# Fitting a nanobody to a charged, helical surface

How does a binder cover oily side chains when they lie among acids and lysines? Burying the oily groups is favourable, but stripping water from a charge is costly unless a partner replaces it. That is the problem at this largely helical site on a Rikenellaceae protein, the cyclic-phosphate processing Receiver domain-containing protein. Every structure and binding outcome here comes from computation rather than experiment.

Target sequence: MKTYKVLLDDYRNPEDVYYLTHDEVYLEQGWLVVRSFEELTANISGYYHRGAFPYLVSFDSAISTMHLSRDSGSVETFVEKTAVDCACWLAEYVAKYALELPEVRVHSSDDEAAKSILKVFDAFKEKK

Starting nanobody: QVQLQESGGGLVQAGGSLRLSCAASGSILSILIAGWYRQAPGKEREFVAGITRGGYTKYADSVKGRFTISRDNDTVYLQMNSLKPEDTAVYYCAALIVDPRRPDYADDYWGQGTQVTVSS

The two are predicted to dock like this:
Amino acid sequence: MKTYKVLLDDYRNPEDVYYLTHDEVYLEQGWLVVRSFEELTANISGYYHRGAFPYLVSFDSAISTMHLSRDSGSVETFVEKTAVDCACWLAEYVAKYALELPEVRVHSSDDEAAKSILKVFDAFKEKK
Amino acid sequence: QVQLQESGGGLVQAGGSLRLSCAASGSILSILIAGWYRQAPGKEREFVAGITRGGYTKYADSVKGRFTISRDNDTVYLQMNSLKPEDTAVYYCAALIVDPRRPDYADDYWGQGTQVTVSS
């Protein structure tokens, strides 16, 4: 079911990503922008319960590092879920409900992080 | 460095059972996806079973209903029941792992393999 596209990015909008990538898909209508793991999971699952599922998801690789840890000096307690965690959640969700996997893209200049995200989806590929 | 170590292989009669284990060693690890693969002599490596961090499992058609993958913490298991001579192979553990100190990055790791031989 083709109803919308998702942009996972903690600060950019689709037009910003167009200027970085020159991919005209980011100029199209129908983007839902989510800024975190929590927003991704709540919106995709919420829309699925209303009969809609994305046909394209575009990932940023750097979405979730807590930048300020002032309470105890412990940065480790404030590390948010990452883009890799988002990829894992989406892949599991698709598999659990026997859905069609959306087209997956990564709009990141960090090639190693981009490969990490794509490896998650490769692990769910055809049994070989 | 992350290391995967398989155990539990061996010789078993057809219809028998074996349980393979794969232990991941390292400081602090996050196993995102783990699985078992096998390679018989003269054949390509093939997928057997996989399990995600959330507990979702997947099986090759040839082992469905006979094999069960499971995990706890840093260990992944493969329970193999109703074994057939065709199951004879070297079984490899593989995992996609994140080091929490580099949380945006995941790498693949493989064990050395353990021999499973099913006699008729």

Numbering runs sequentially along each chain, not by an antibody scheme. Swaps are always in the binder, and each mutant is made from and compared with the incumbent, the best design so far.

## 1. Is the R53→L + L96→I + R102→H + A106→S mutant predicted to bind more strongly?

No, far more weakly. In the incumbent, R53 and R102 form salt bridges with the target's D85 and E112. Binder L96 rests against target K119 and V120, and the binder's A106 backbone hydrogen-bonds to target S116. The mutant has no reliable modelled placement. Losing the arginines' charge is a plausible cause, though no swap is isolated.

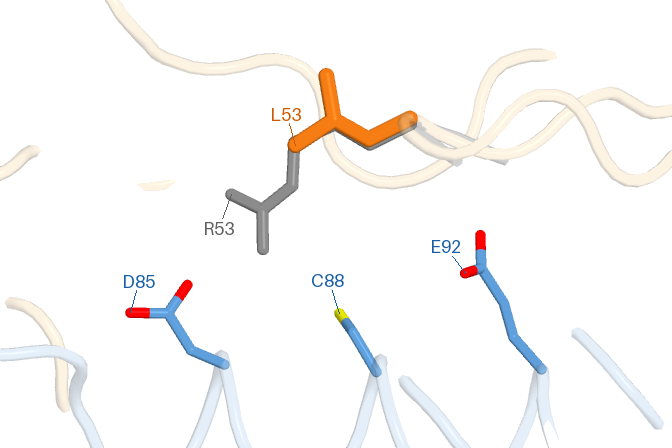
R53→L overlaid on the earlier pose near target D85, C88 and E92, with the old side chain gray, the new one orange and target residues blue. In every panel, a dashed line is a polar contact in that particular model; the discussion ignores those that don't recur across predictions.

## 2. Does D104→T + Y105→D favour binding or disfavour it?

It strongly disfavours it, by prediction. In CDR3, D104 only grazes the target, but Y105 hydrogen-bonds to target D110 and lies against it and the neighbouring E112 and A113. The mutant's docking is uncertain. An aspartate at 105 would give up the ring and face acids, probably being repelled.

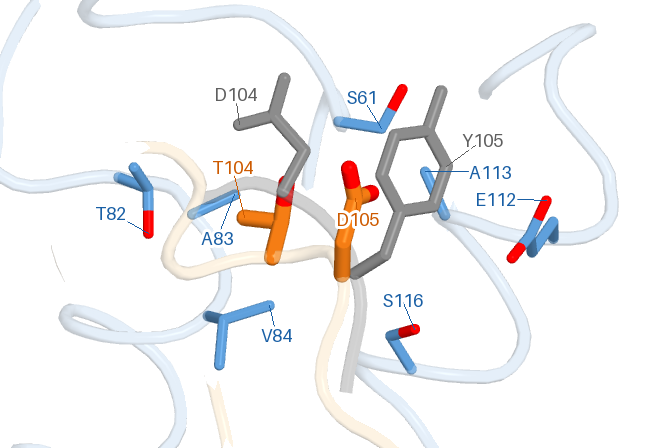
D104→T + Y105→D overlaid on the earlier pose near target T82, V84, E112 and A113.

## 3. If you tried L32→F + G54→F + Y56→I + A106→R, what would you anticipate?

A steep decline in predicted binding. Binder L32 and Y56 touch target C88 and A95, while the backbones of binder G54 and A106 hydrogen-bond to target E92 and S116. Most of these swaps add bulk, so crowding is possible, but the mutant has no trustworthy pose to show where.

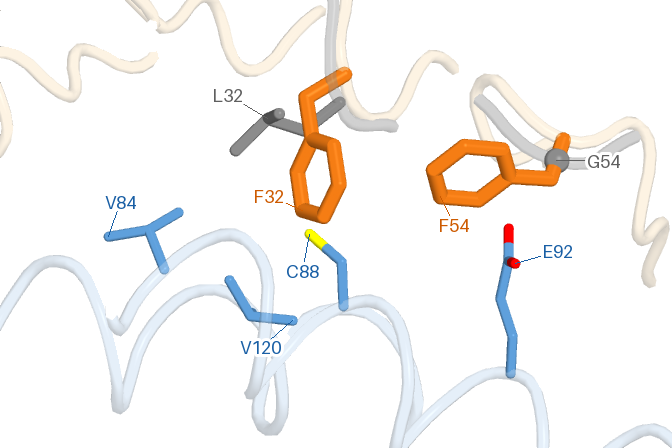
G54→F and L32→F overlaid on the earlier pose near target V84, C88, E92 and V120.

## 4. Is L32→I + K58→R + L96→I + Y105→W expected to make a stronger binder?

No, a much weaker one. Each swap keeps its chemical class but changes shape. They affect the binder's contacts with target C88 (from L32), the F124 backbone (from K58), K119 and V120 (from L96), and D110 (from Y105). No dependable complex emerges, and the contacts cannot identify a culprit.

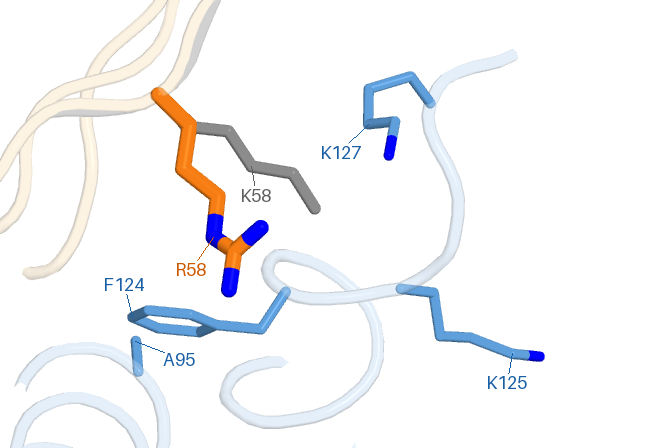
K58→R overlaid on the earlier pose near target A95, F124, K125 and K127.

## 5. Does T52→N + Y56→L + V98→I + D108→N help or hinder binding?

It is computed to hinder it greatly. Binder T52 hydrogen-bonds to target E92 and touches F124, and binder D108 pairs with target K119. The binder's Y56 meets target A95, while its V98 just brushes target V84. The mutant cannot be placed with confidence. Neutralising D108 and reshaping T52 could both contribute.

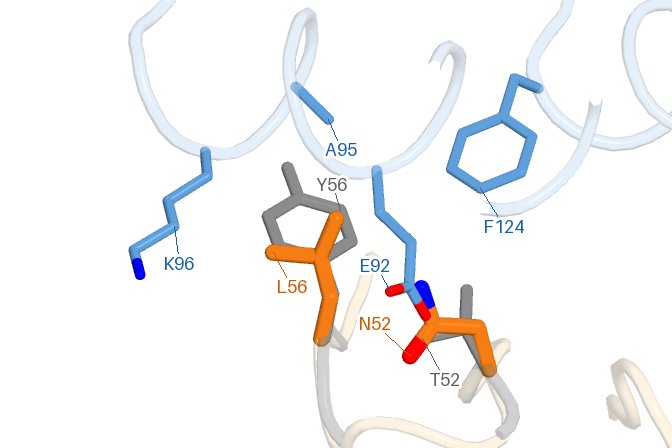
T52→N and Y56→L overlaid on the earlier pose near target E92, A95, K96 and F124.

## 6. What would you expect from T52→N + L96→R?

A large drop in predicted binding, with no well-defined pose. Asparagine can still hydrogen-bond, but lacks the threonine methyl that may suit target F124. Arginine at 96 would bring positive charge to where leucine meets target K119 and V120. Either could be responsible.

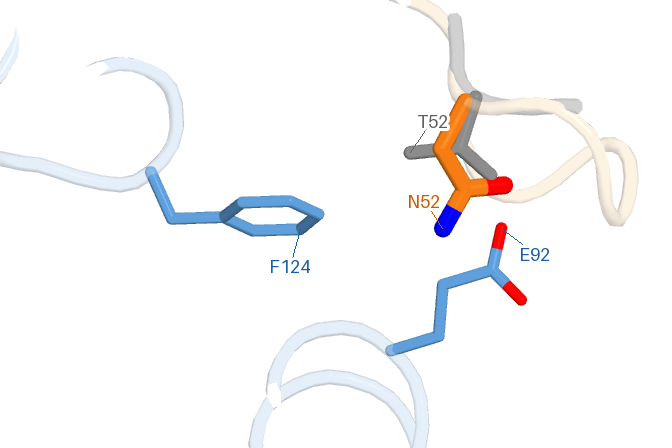
T52→N overlaid on the earlier pose near target E92 and F124.

## 7. Is the Y105→Q mutant a stronger binder in the model?

No, it is far weaker, and its placement is uncertain. This lone swap isolates the tyrosine. Glutamine could in principle hydrogen-bond to target D110, but it is shorter and more flexible, with no broad face to lay against target E112 and A113. Polarity alone seems insufficient.

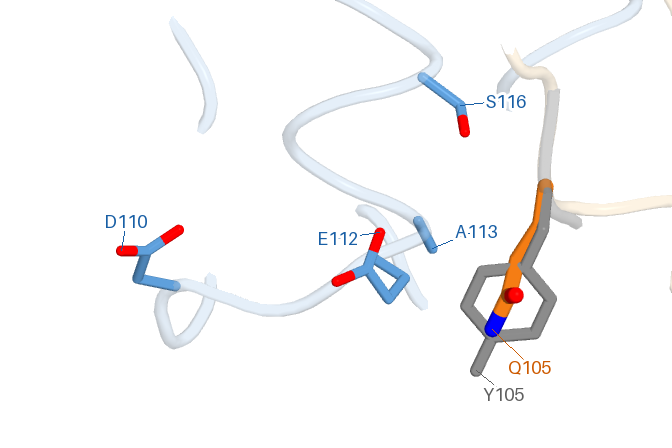
Y105→Q with target D110, E112, A113 and S116.

## 8. Does Y105→A favour binding or disfavour it?

It is predicted to disfavour it heavily, again leaving no credible pose. Alanine removes both the ring and the hydroxyl that can bond to target D110. Since it adds neither bulk nor charge, the likely explanation is that the tyrosine's own contacts anchor CDR3.

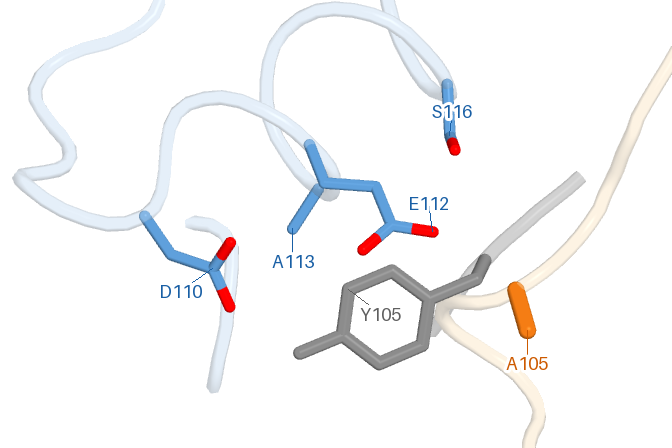
Y105→A overlaid on the earlier pose near target D110, E112, A113 and S116.

## 9. If you tried G54→Y + D104→R, what would you anticipate?

An improvement in predicted binding. Binder G54 offers a backbone hydrogen bond to target E92, whereas Y54 reaches target C88 and hydrogen-bonds to K81 and D85. Replacing the loosely engaged D104, the binder's R104 settles against target A62 and T82.

The binder's P103 backbone also gains a hydrogen bond to target T82, although binder T52 loses its packing against target E92. Both longer side chains seem to reach unused surface, so credit cannot be divided here. This mutant becomes the incumbent.

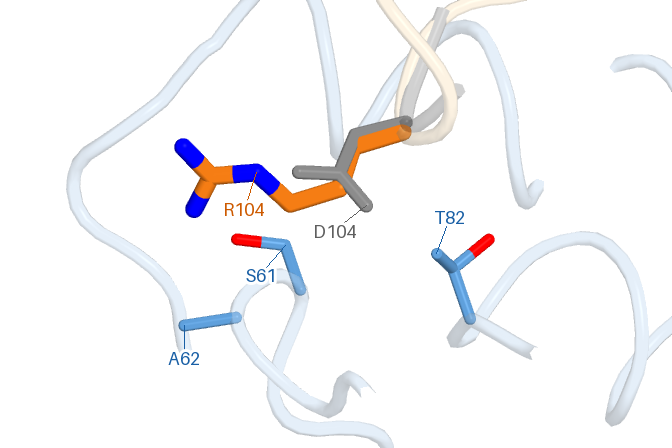
D104→R with target S61, A62 and T82.

## 10. Is the I28→N + L32→I + I33→Y + Y56→R mutant predicted to bind more strongly?

Yes, more strongly. Binder Y56, by now lying against target E92, A95, K96 and F124, gives way to an arginine that keeps A95 and forms a salt bridge with E92. Binder I32 retains target C88 and adds F124. Binder Y33 keeps target A123 but gives up isoleucine's contacts with V120 and F124. Position 28 has no lasting contact either way.

Nearby, binder R53 gains target C88, and binder Y54 trades its hydrogen bond with target D85 for packing against E92. The new charge pair is an appealing explanation, but it is not isolated. All four swaps carry forward.

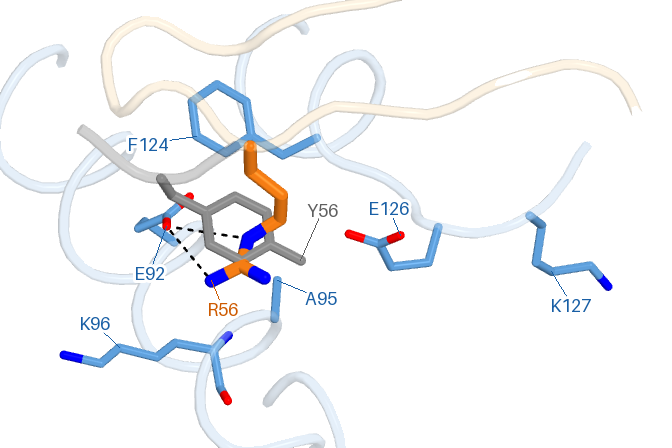
Y56→R with target E92, A95, K96 and F124.

## 11. Does the reversal Y54→G help or hinder binding?

It is computed to hinder it severely. The incumbent's Y54 covers target C88, E92 and F124, while glycine recovers only a backbone hydrogen bond to E92. Binder R56 loses its salt bridge to that glutamate, bonding instead to the target's A95 backbone, and binder I32 slips off target F124. The ring appears both to cover the target and to position its neighbours, so it stays.

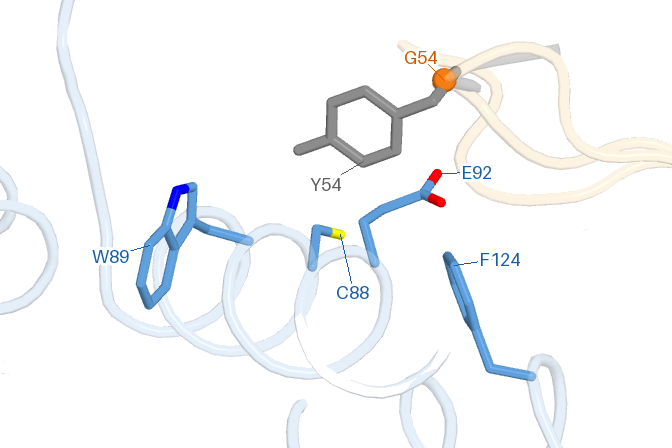
Y54→G with target C88, W89, E92 and F124.

## 12. What would you expect from R53→Y?

A decline in predicted binding. The arginine pairs with target D85 and leans on C88, whereas tyrosine only skims target F124. A new contact between binder I32 and target V120 does not compensate. This position seems to need a flexible positive side chain more than a ring.

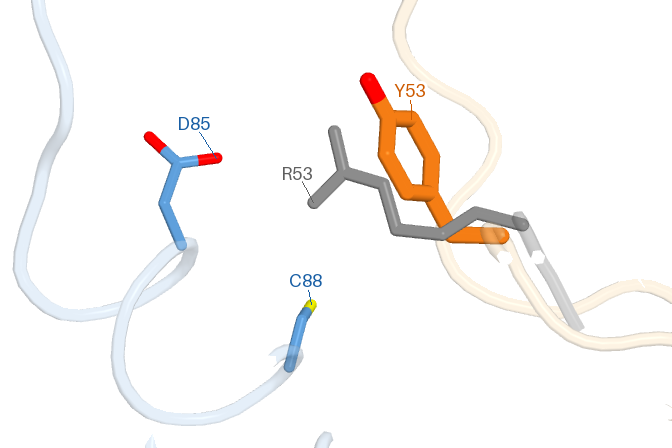
R53→Y with target D85 and C88.

## 13. Is R102→N + D108→Q expected to make a stronger binder?

No, a far weaker one, whose docking is unresolved. Neutral amides replace the binder's salt-bridge partners for target E112 and K119. Net charge is unchanged, which suggests that local pairing matters, though the two losses cannot be separated.

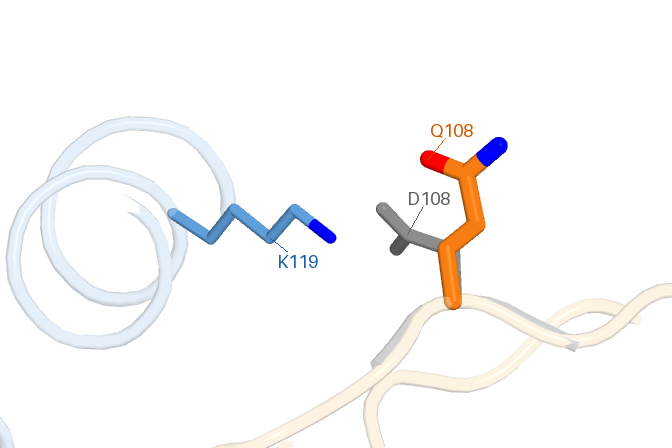
D108→Q overlaid on the earlier pose near target K119.

## 14. Does K58→N favour binding or disfavour it?

It favours it, by prediction. The incumbent's K58 hydrogen-bonds to the target's E126 backbone. Asparagine nestles against target E126 and K127, bonding to the latter's backbone. Binder Y33 gains contact with target F124 and a hydrogen bond to K127, and binder R56 bonds to the target's F124 backbone, although binder I32 loses that residue.

A short, neutral amide probably lets the target's lysine-rich tail approach more closely. This mutant becomes the incumbent.

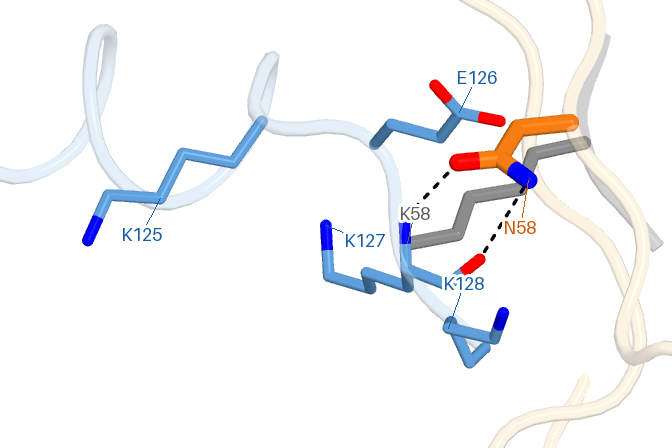
K58→N with target K125, E126, K127 and K128.

## 15. If you tried P103→K, what would you anticipate?

Essentially no change in predicted binding. Lysine keeps proline's backbone hydrogen bond to target T82 and adds a salt bridge with target E80. However, binder N58 and A106 lose their packing against target K127 and S116, respectively. These losses may offset the gain, or an exposed salt bridge may be worth little. The incumbent keeps P103.

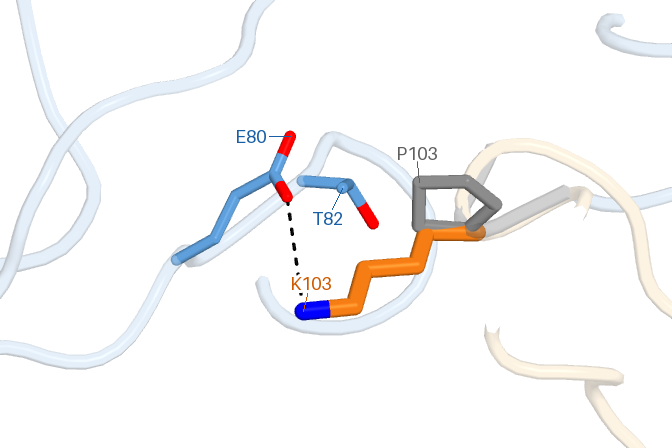
P103→K with target E80 and T82.

## Which design comes out best?

Mutant 14, carrying I28→N + L32→I + I33→Y + G54→Y + Y56→R + K58→N + D104→R. It is predicted to bind far better than the starting nanobody, through a confidently modelled interface.

Final sequence: QVQLQESGGGLVQAGGSLRLSCAASGSNLSIIYAGWYRQAPGKEREFVAGITRYGRTNYADSVKGRFTISRDNDTVYLQMNSLKPEDTAVYYCAALIVDPRRPRYADDYWGQGTQVTVSS

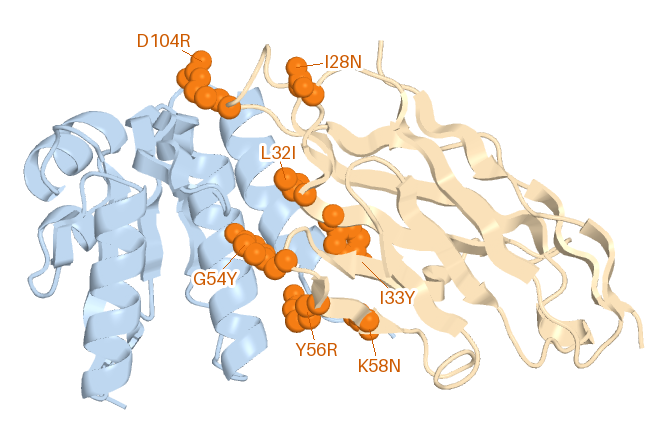
The final complex, with the target pale blue, the binder pale orange and side chains that differ from the start as orange spheres.

## What does this target want from a binder?

Single swaps give the clearest guidance. The predictions favour binder tyrosines at 105, against target D110, E112 and A113, and at 54, over target C88, E92 and F124. They favour arginine at 53, facing target D85, and a short, neutral amide at 58, beside the target's tail.

Evidence from combined swaps is less specific. It supports keeping binder R56, R102 and D108 opposite target E92, E112 and K119, and binder R104 against target A62 and T82. The best model also retains T52 and L96, with I32 and Y33 covering the target's nonpolar surface.

The predictions argue against shrinking binder Y54 or Y105, replacing R53 with a ring, or neutralising R102 and D108 together. An extra salt bridge, as at binder position 103, need not bring a predicted gain.